# Design review: a minibinder against a bacterial glycosyl hydrolase-like 10 domain-containing protein

The starting design is a 76-residue minibinder that lays a strand and a helix against a bacterial glycosyl hydrolase-like 10 domain-containing protein. All structures and binding effects described here are computed, and none has been measured.

Target sequence, possibly one domain of the protein: MNKFIKWRSDQITRLVRDVSDQAKKINPKIKISAAVFNDYPSCIRSVGQDWKLWIDSGYLDFVCPMDYTSDNDRFKNMVTNQRSVVNGKIPLYPGIGASAPGLLPDQVALQAHIARSLGVEGFIIFNYDLTVAEIVLPALFKGLTSE

Starting binder: MLKIILYNVEQLPEDMKDVLETILAYMKEYQKKTGDDVDIEVYGSVDADGNSTLTIEIKIKNKKPFTIILKQKPLN

Computed backbone of the complex, before any changes:
Amino acid sequence: MNKFIKWRSDQITRLVRDVSDQAKKINPKIKISAAVFNDYPSCIRSVGQDWKLWIDSGYLDFVCPMDYTSDNDRFKNMVTNQRSVVNGKIPLYPGIGASAPGLLPDQVALQAHIARSLGVEGFIIFNYDLTVAEIVLPALFKGLTSE
Amino acid sequence: MLKIILYNVEQLPEDMKDVLETILAYMKEYQKKTGDDVDIEVYGSVDADGNSTLTIEIKIKNKKPFTIILKQKPLN
Repeated sequence: MNKFIKWRSDQITRLVRDVSDQAKKINPKIKISAAVFNDYPSCIRSVGQDWKLWIDSGYLDFVCPMDYTSDNDRFKNMVTNQRSVVNGKIPLYPGIGASAPGLLPDQVALQAHIARSLGVEGFIIFNYDLTVAEIVLPALFKGLTSE
Repeated sequence: MLKIILYNVEQLPEDMKDVLETILAYMKEYQKKTGDDVDIEVYGSVDADGNSTLTIEIKIKNKKPFTIILKQKPLN
């Protein structure tokens, strides 16, 4: 591809490698993760994040795509693609943007349910607030605890 | 049996501690209803951007383990 795109991607990959290597040198039990753009492989071109390469190279212990959208069908499609990219190598924790414009608290709960139904190992809610706690947690744990 | 282990939770904001108590109450009720073995590990931490992080790992016998992570921007 374009020489600049490849060069930028290589620099970011080198940074991720160096952080991972140095952190594990200090304490091999440290877990390394990254918040990444949701749209692999397009994110290589747009922001230089070849995060499949980071996973395949062993630089990450888990990955957190920023799946911030008010469109639940788009959220489902993003997580489905990300599961394929990760291919079971490390835990996938989709990031749900509770502060995303137009995303209602009950939609946060629905996105958490969508992620769980797709078989991911967990999820991240960012930014947390009391509305998220009051609406999302009862709905989530009812689904977790139901027969 | 309900087994709960907490790591570094004392440093979390009070509202995150309240959420933790709510989650534990739900899991206690689940254990009472089902009799399943439930193991919960909870980690309090701060990420590289300074966000307070509550990580809750839930293991229910014969079910896939599941992790919930709540992140909150630094409070002033």

The binder's fourth strand runs along the target from Glu121 to Tyr128, held by backbone hydrogen bonds from binder Thr67, Ile69 and Lys71. Between these, Phe66, Ile68 and Leu70 supply hydrophobic contacts. The binder's first helix covers target Tyr128 and a helical surface that includes Leu137, Phe141 and Thr145. Each candidate is built on and compared with the current lead, initially this design.

## The loop after the pairing strand

Lys73Arg changes a binder residue that lies against target Phe126 and Asn127, with a backbone hydrogen bond to the latter. The swap is predicted to be tolerated, without benefit, so lysine stays. Arginine makes the same contacts, as might be expected of another long, positively charged side chain.

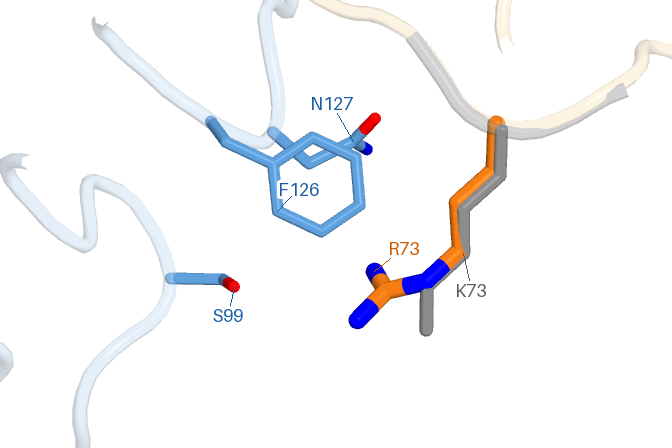
Lys73Arg beside target Ser99, Phe126 and Asn127, with the old side chain gray, the new one orange and target residues blue. Here and below, any dashes link polar atoms that lie close in one sampled model; some don't hold up in repeat predictions, and the text doesn't count them.

## Around target Thr145

Tyr30His replaces a ring on the binder's helix that rests on target Thr145. Predicted binding is essentially unchanged. Histidine still meets Thr145, so the smaller ring appears to fill the same role.

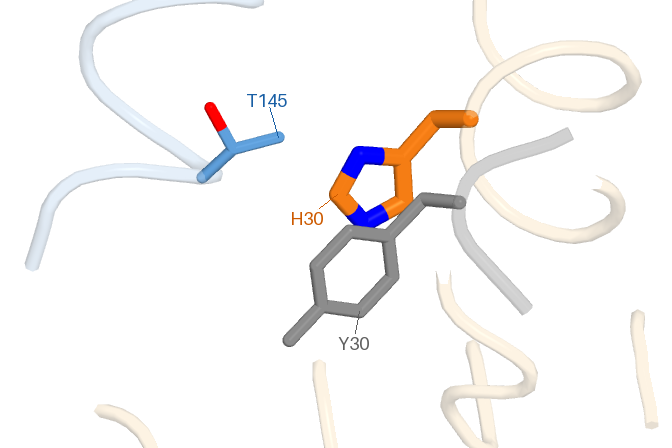
Tyr30His next to target Thr145.

Tyr30Ile puts a branched aliphatic group in place of the same Thr145 contact. This too is predicted to be tolerated, and the current lead stands. Isoleucine reaches target Phe141 as well as Thr145, but the added hydrophobic contact brings no evident reward.

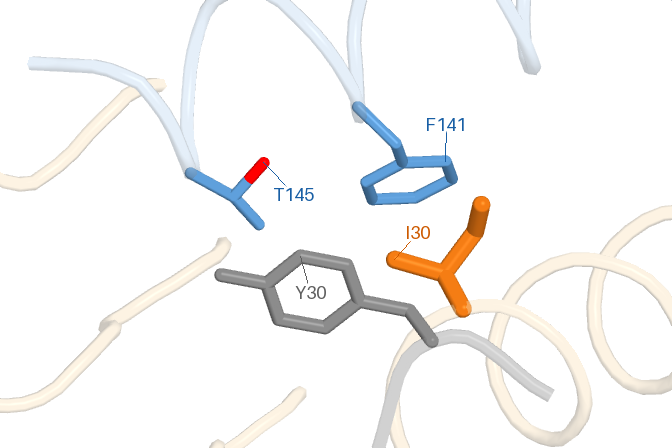
Tyr30Ile with target Phe141 and Thr145, the old binder overlaid on the new pose.

Tyr30Glu trades the ring on target Thr145 for an acidic side chain. The result is a predicted gain, and this candidate becomes the current lead. Glutamate only grazes target residues 141 to 145. Elsewhere, binder Val19, Thr22 and Met27 pick up target Leu130, Leu137 and Leu144 respectively, while binder Ile58 leaves Phe141. Loosening a contact that histidine and isoleucine both preserve may let the helix settle better. Target Lys142 could also favor the negative charge, though no salt bridge is seen.

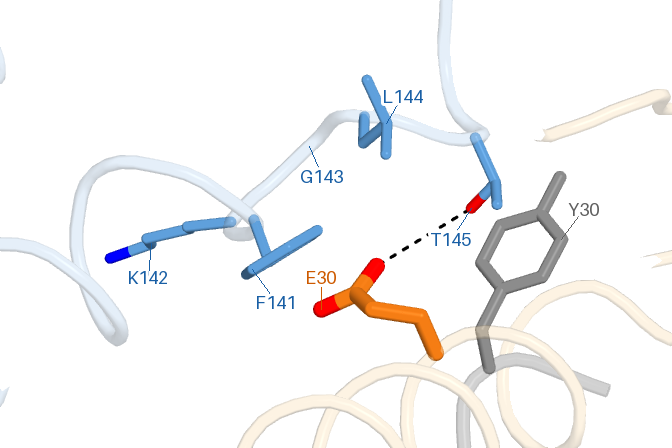
Tyr30Glu alongside target Phe141, Lys142, Gly143, Leu144 and Thr145.

With Glu30 carried forward, Lys63Arg alters a binder loop residue that hydrogen-bonds to the backbone of target Thr145 and touches Glu147. The prediction is neutral, and the swap is not kept. Arginine adds a bond to the backbone of target Leu144 and leans on Thr145, perhaps earning no more than it costs to shed water and order the side chain.

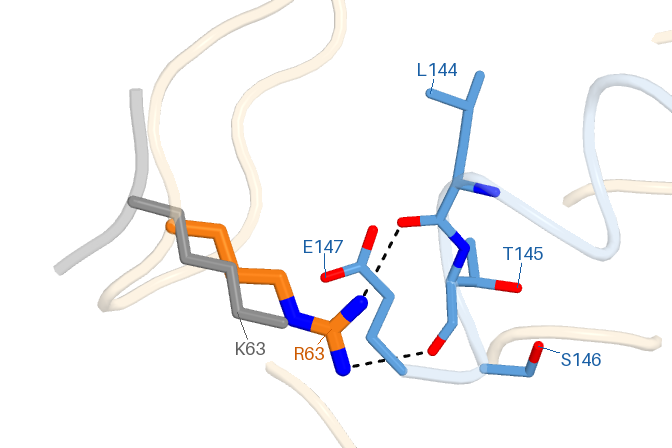
Lys63Arg near target Leu144, Thr145, Ser146 and Glu147.

## The two ends of the strand pairing

Lys73Leu removes the charge from the binder side chain lying over target Phe126 and Asn127. A large predicted loss follows. Leucine keeps the Asn127 interactions but misses Phe126, and binder Asn51 loses that ring too. Since arginine serves here, length, positive charge or both probably matter.

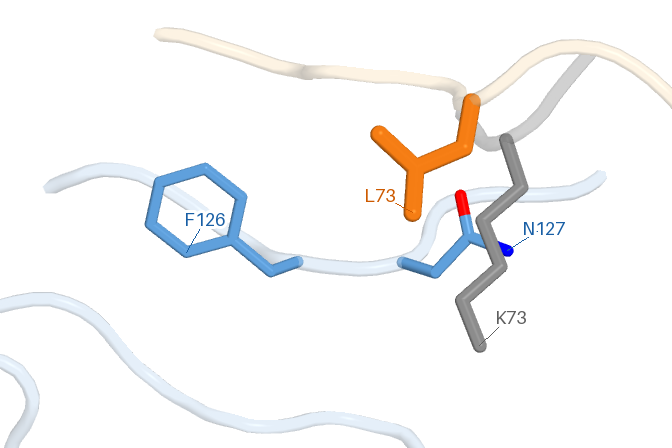
Lys73Leu with target Phe126 and Asn127.

Lys71Met affects a binder strand residue that touches target Ile124 and Phe126 and pairs through its backbone with Ile125 and Tyr128. It is predicted to be damaging. Methionine retains the backbone bonds and Phe126 but gives up Ile124, and binder Asn51 again parts from Phe126. Intact strand pairing seems insufficient when the surrounding side chains fit less well.

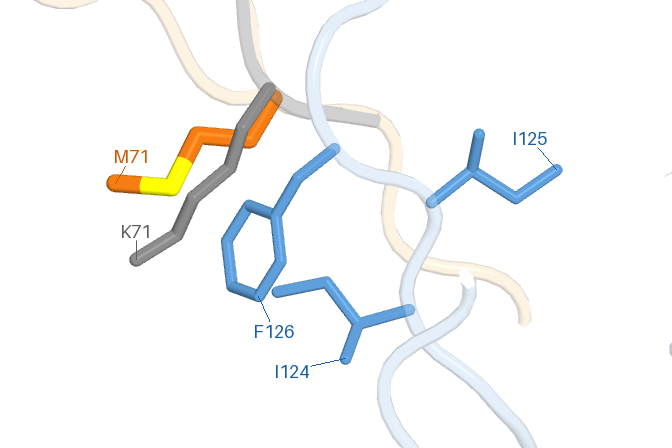
Lys71Met against target Ile124, Ile125 and Phe126.

At the strand's other end, Phe66Asn replaces a binder ring nestled against target Arg116, Glu121, Gly122 and Phe123. The predicted loss is large. The binder can no longer be placed reliably, so its new contacts are unknown. A small polar amide presumably cannot cover the surface that the ring buries.

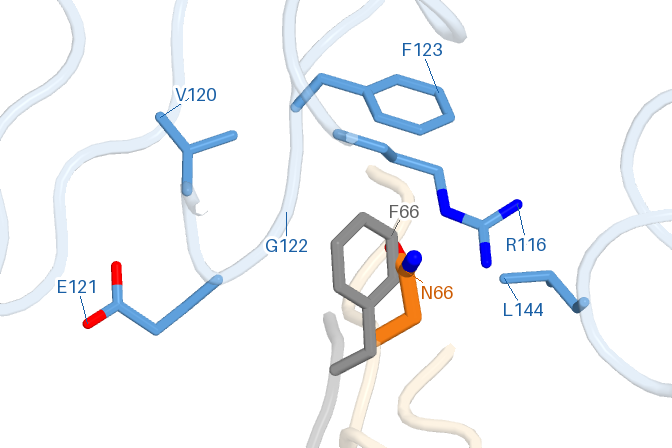
Phe66Asn among target Arg116, Val120, Glu121, Gly122, Phe123 and Leu144.

## The target's Phe141 and Phe126 rings

Met27Leu changes a binder helix residue in contact with target Phe141 and Leu144. It is predicted to be tolerated and does not displace the current lead. Leucine holds only Phe141, while binder Glu30 now engages Thr145, possibly offsetting the missing Leu144 contact.

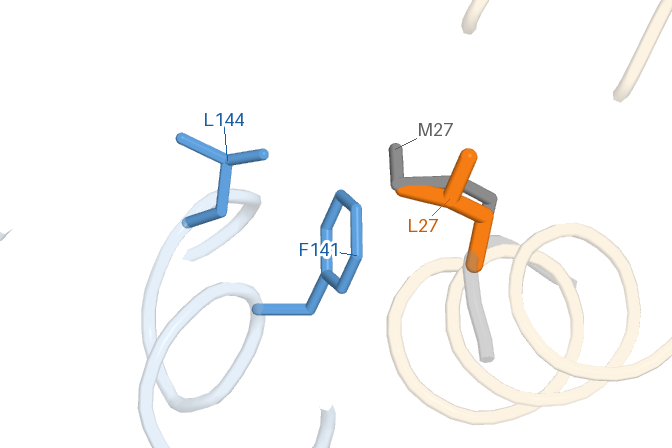
Met27Leu facing target Phe141 and Leu144.

Asn51Leu, on the binder's third strand, makes a neighbor of target Phe126 hydrophobic. The outcome is a predicted loss. Leucine still touches Phe126, and several distant contacts rearrange, including those of the binder's helix. These changes offer no clear explanation.

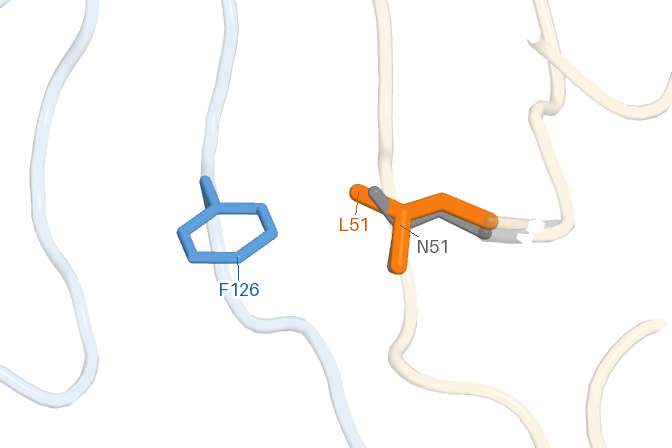
Asn51Leu beside target Phe126.

Lys73Thr puts a short polar residue where the binder's lysine spans target Phe126 and Asn127. This is predicted to be damaging. Threonine touches Phe126, keeps the backbone bond and adds another hydrogen bond to Asn127, but binder Asn51 comes off Phe126. The extra bond apparently cannot replace a long, charged side chain.

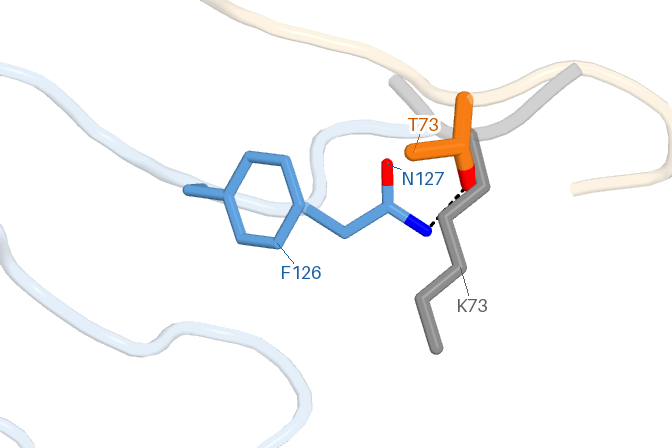
Lys73Thr with target Phe126 and Asn127.

## Around the target's Tyr128 loop

Leu70Trp enlarges a binder strand residue seated against target Ile125 and Tyr128. The candidate shows a predicted loss. Tryptophan keeps Ile125 and extends to target Ala133, Val136 and Leu137, but abandons Tyr128. Its bulk may disturb the close fit beside the paired strands.

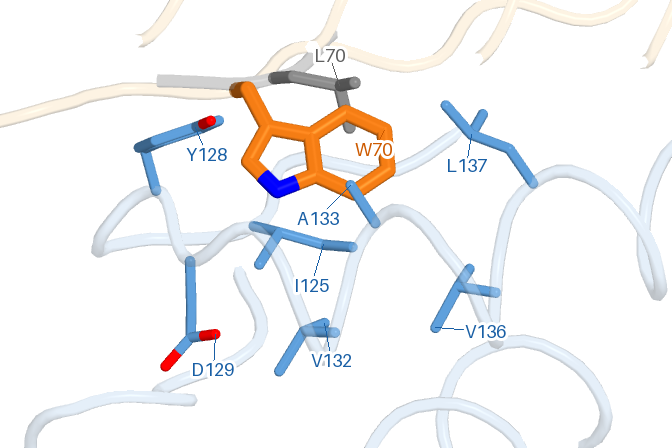
Leu70Trp amid target Ile125, Tyr128, Ala133, Val136, Leu137 and their neighbors.

Leu70Thr sets a smaller, more polar group at the same contact with target Ile125 and Tyr128. It is predicted to be severely damaging, and no dependable binding arrangement emerges. Taken with tryptophan, this suggests a site that needs a hydrophobic side chain of about leucine's size.

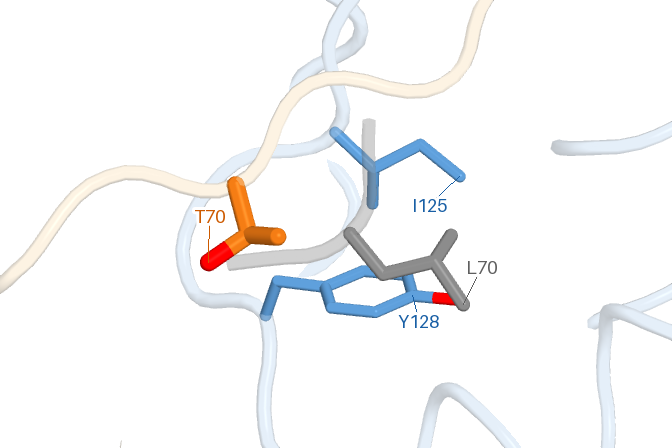
Leu70Thr with target Ile125 and Tyr128.

Lys73Tyr offers target Phe126 and Asn127 an aromatic ring in place of the binder's lysine. The predicted loss is large. Tyrosine preserves both contacts and the backbone bond, and binder Lys64 gains a salt bridge to target Glu121, yet Asn51 loses Phe126. All three uncharged replacements share that departure, so a flexible cation may help organize this corner, although no acidic partner for it is apparent.

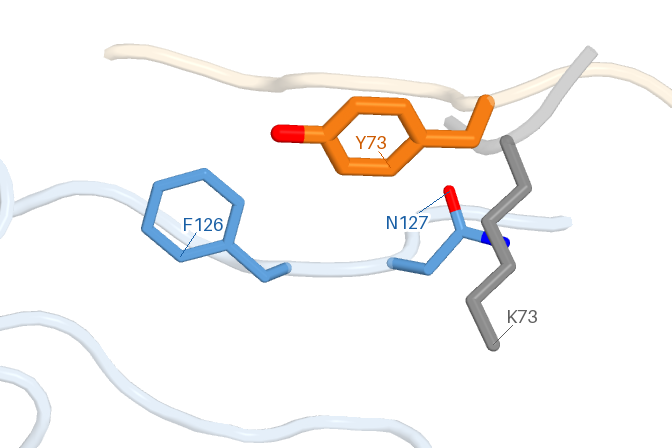
Lys73Tyr beside target Phe126 and Asn127.

## Target Leu144 and its surroundings

Met27Ala cuts the binder side chain touching target Phe141 and Leu144 down to a methyl group. The swap is predicted to be strongly advantageous and joins Glu30 in the current lead. Alanine has no persistent target contact. Further along the helix, binder Asp15 forms a backbone hydrogen bond with target Tyr128 and Met16 settles against that residue, while Val19 moves from Tyr128 and Leu130 to Leu137, which Thr22 releases. Removing bulk that leucine retains probably lets the helix reseat, and alanine's preference for helices may contribute.

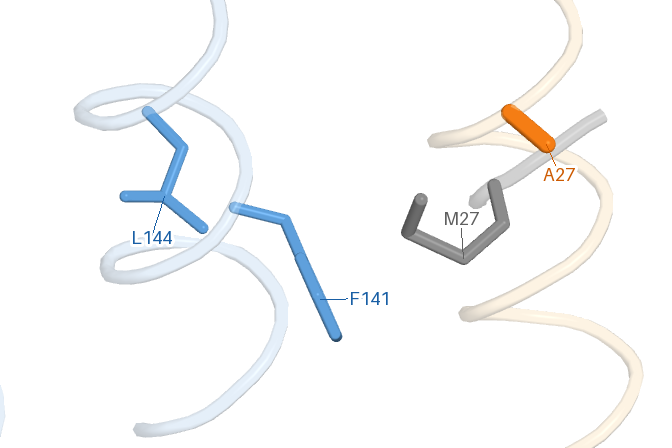
Met27Ala opposite target Phe141 and Leu144.

Lys63Arg returns on this new background, where the binder's lysine has no lasting hold on the target. This time it is predicted to be damaging. Arginine finds no stable partner either, and binder Lys33 loses its contact with target Thr145. The cause is unclear, but a swap that is neutral in one design need not stay so in another.

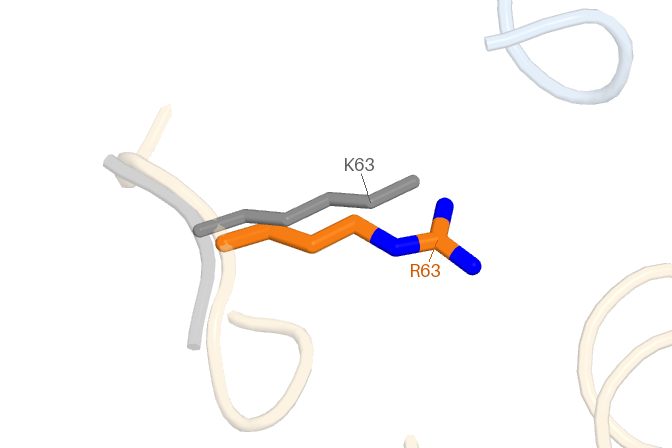
Lys63Arg, with no target residue near enough to be drawn.

Phe66Trp expands the binder ring that now lies against target Arg116 and Val120 through Phe123. A predicted loss leaves the current lead in place. Tryptophan gains target Leu144 but loses Val120, and binder Lys63 engages Leu144 and Glu147. The larger ring may sit less snugly in a site that asparagine is too small and polar to fill.

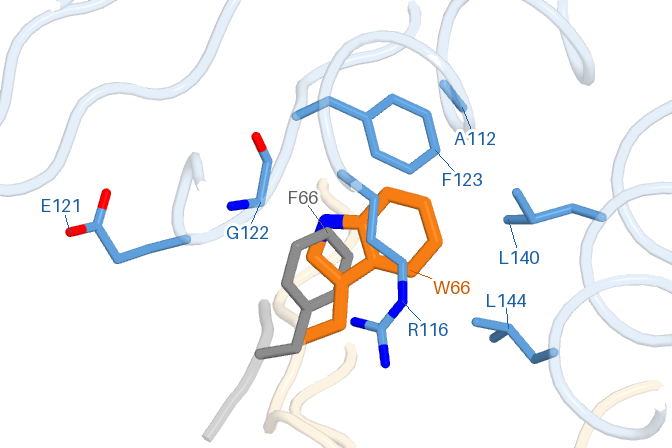
Phe66Trp among target Ala112, Arg116, Glu121, Gly122, Phe123, Leu140 and Leu144.

## The whole interface

The best design is Tyr30Glu+Met27Ala, a large predicted gain over the start, with a confidently modelled interface.

Final binder: MLKIILYNVEQLPEDMKDVLETILAYAKEEQKKTGDDVDIEVYGSVDADGNSTLTIEIKIKNKKPFTIILKQKPLN

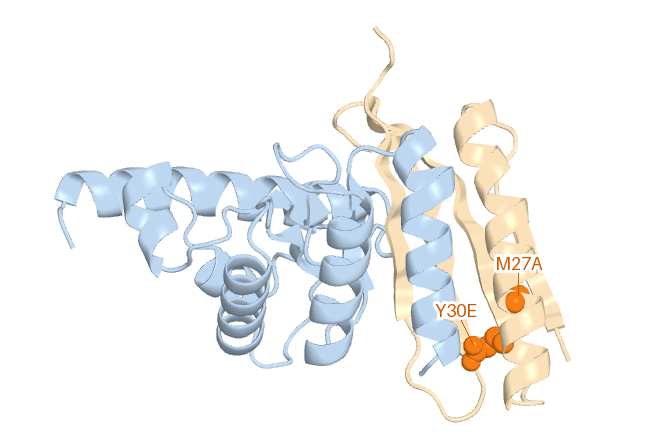
The final complex, with the target pale blue, the binder pale orange and the side chains from Tyr30Glu+Met27Ala as orange spheres.

The predictions favor a binder strand that pairs with target Glu121 to Tyr128 through the backbones of positions 67, 69 and 71. Along it, they prefer phenylalanine at 66 and leucine at 70, where tryptophan fares worse and the small polar replacements far worse. Binder Ile68 and Ile69 add hydrophobic contact but are untested. Around target Phe126, the preferred binder residues are Asn51, Lys71 and a long cation at 73, and making these positions hydrophobic is best avoided.

On the binder's helix, the predictions favor a small side chain at 27 together with glutamate at 30. That leaves Met16, Val19, Thr22, Ile23 and Tyr26 to cover target Tyr128, Leu137, Phe141 and Leu144. Enlarging a side chain to reach more of the target brings no predicted gain in these candidates. Both retained swaps reduce their own contact with the target, apparently allowing the rest of the helix to fit better.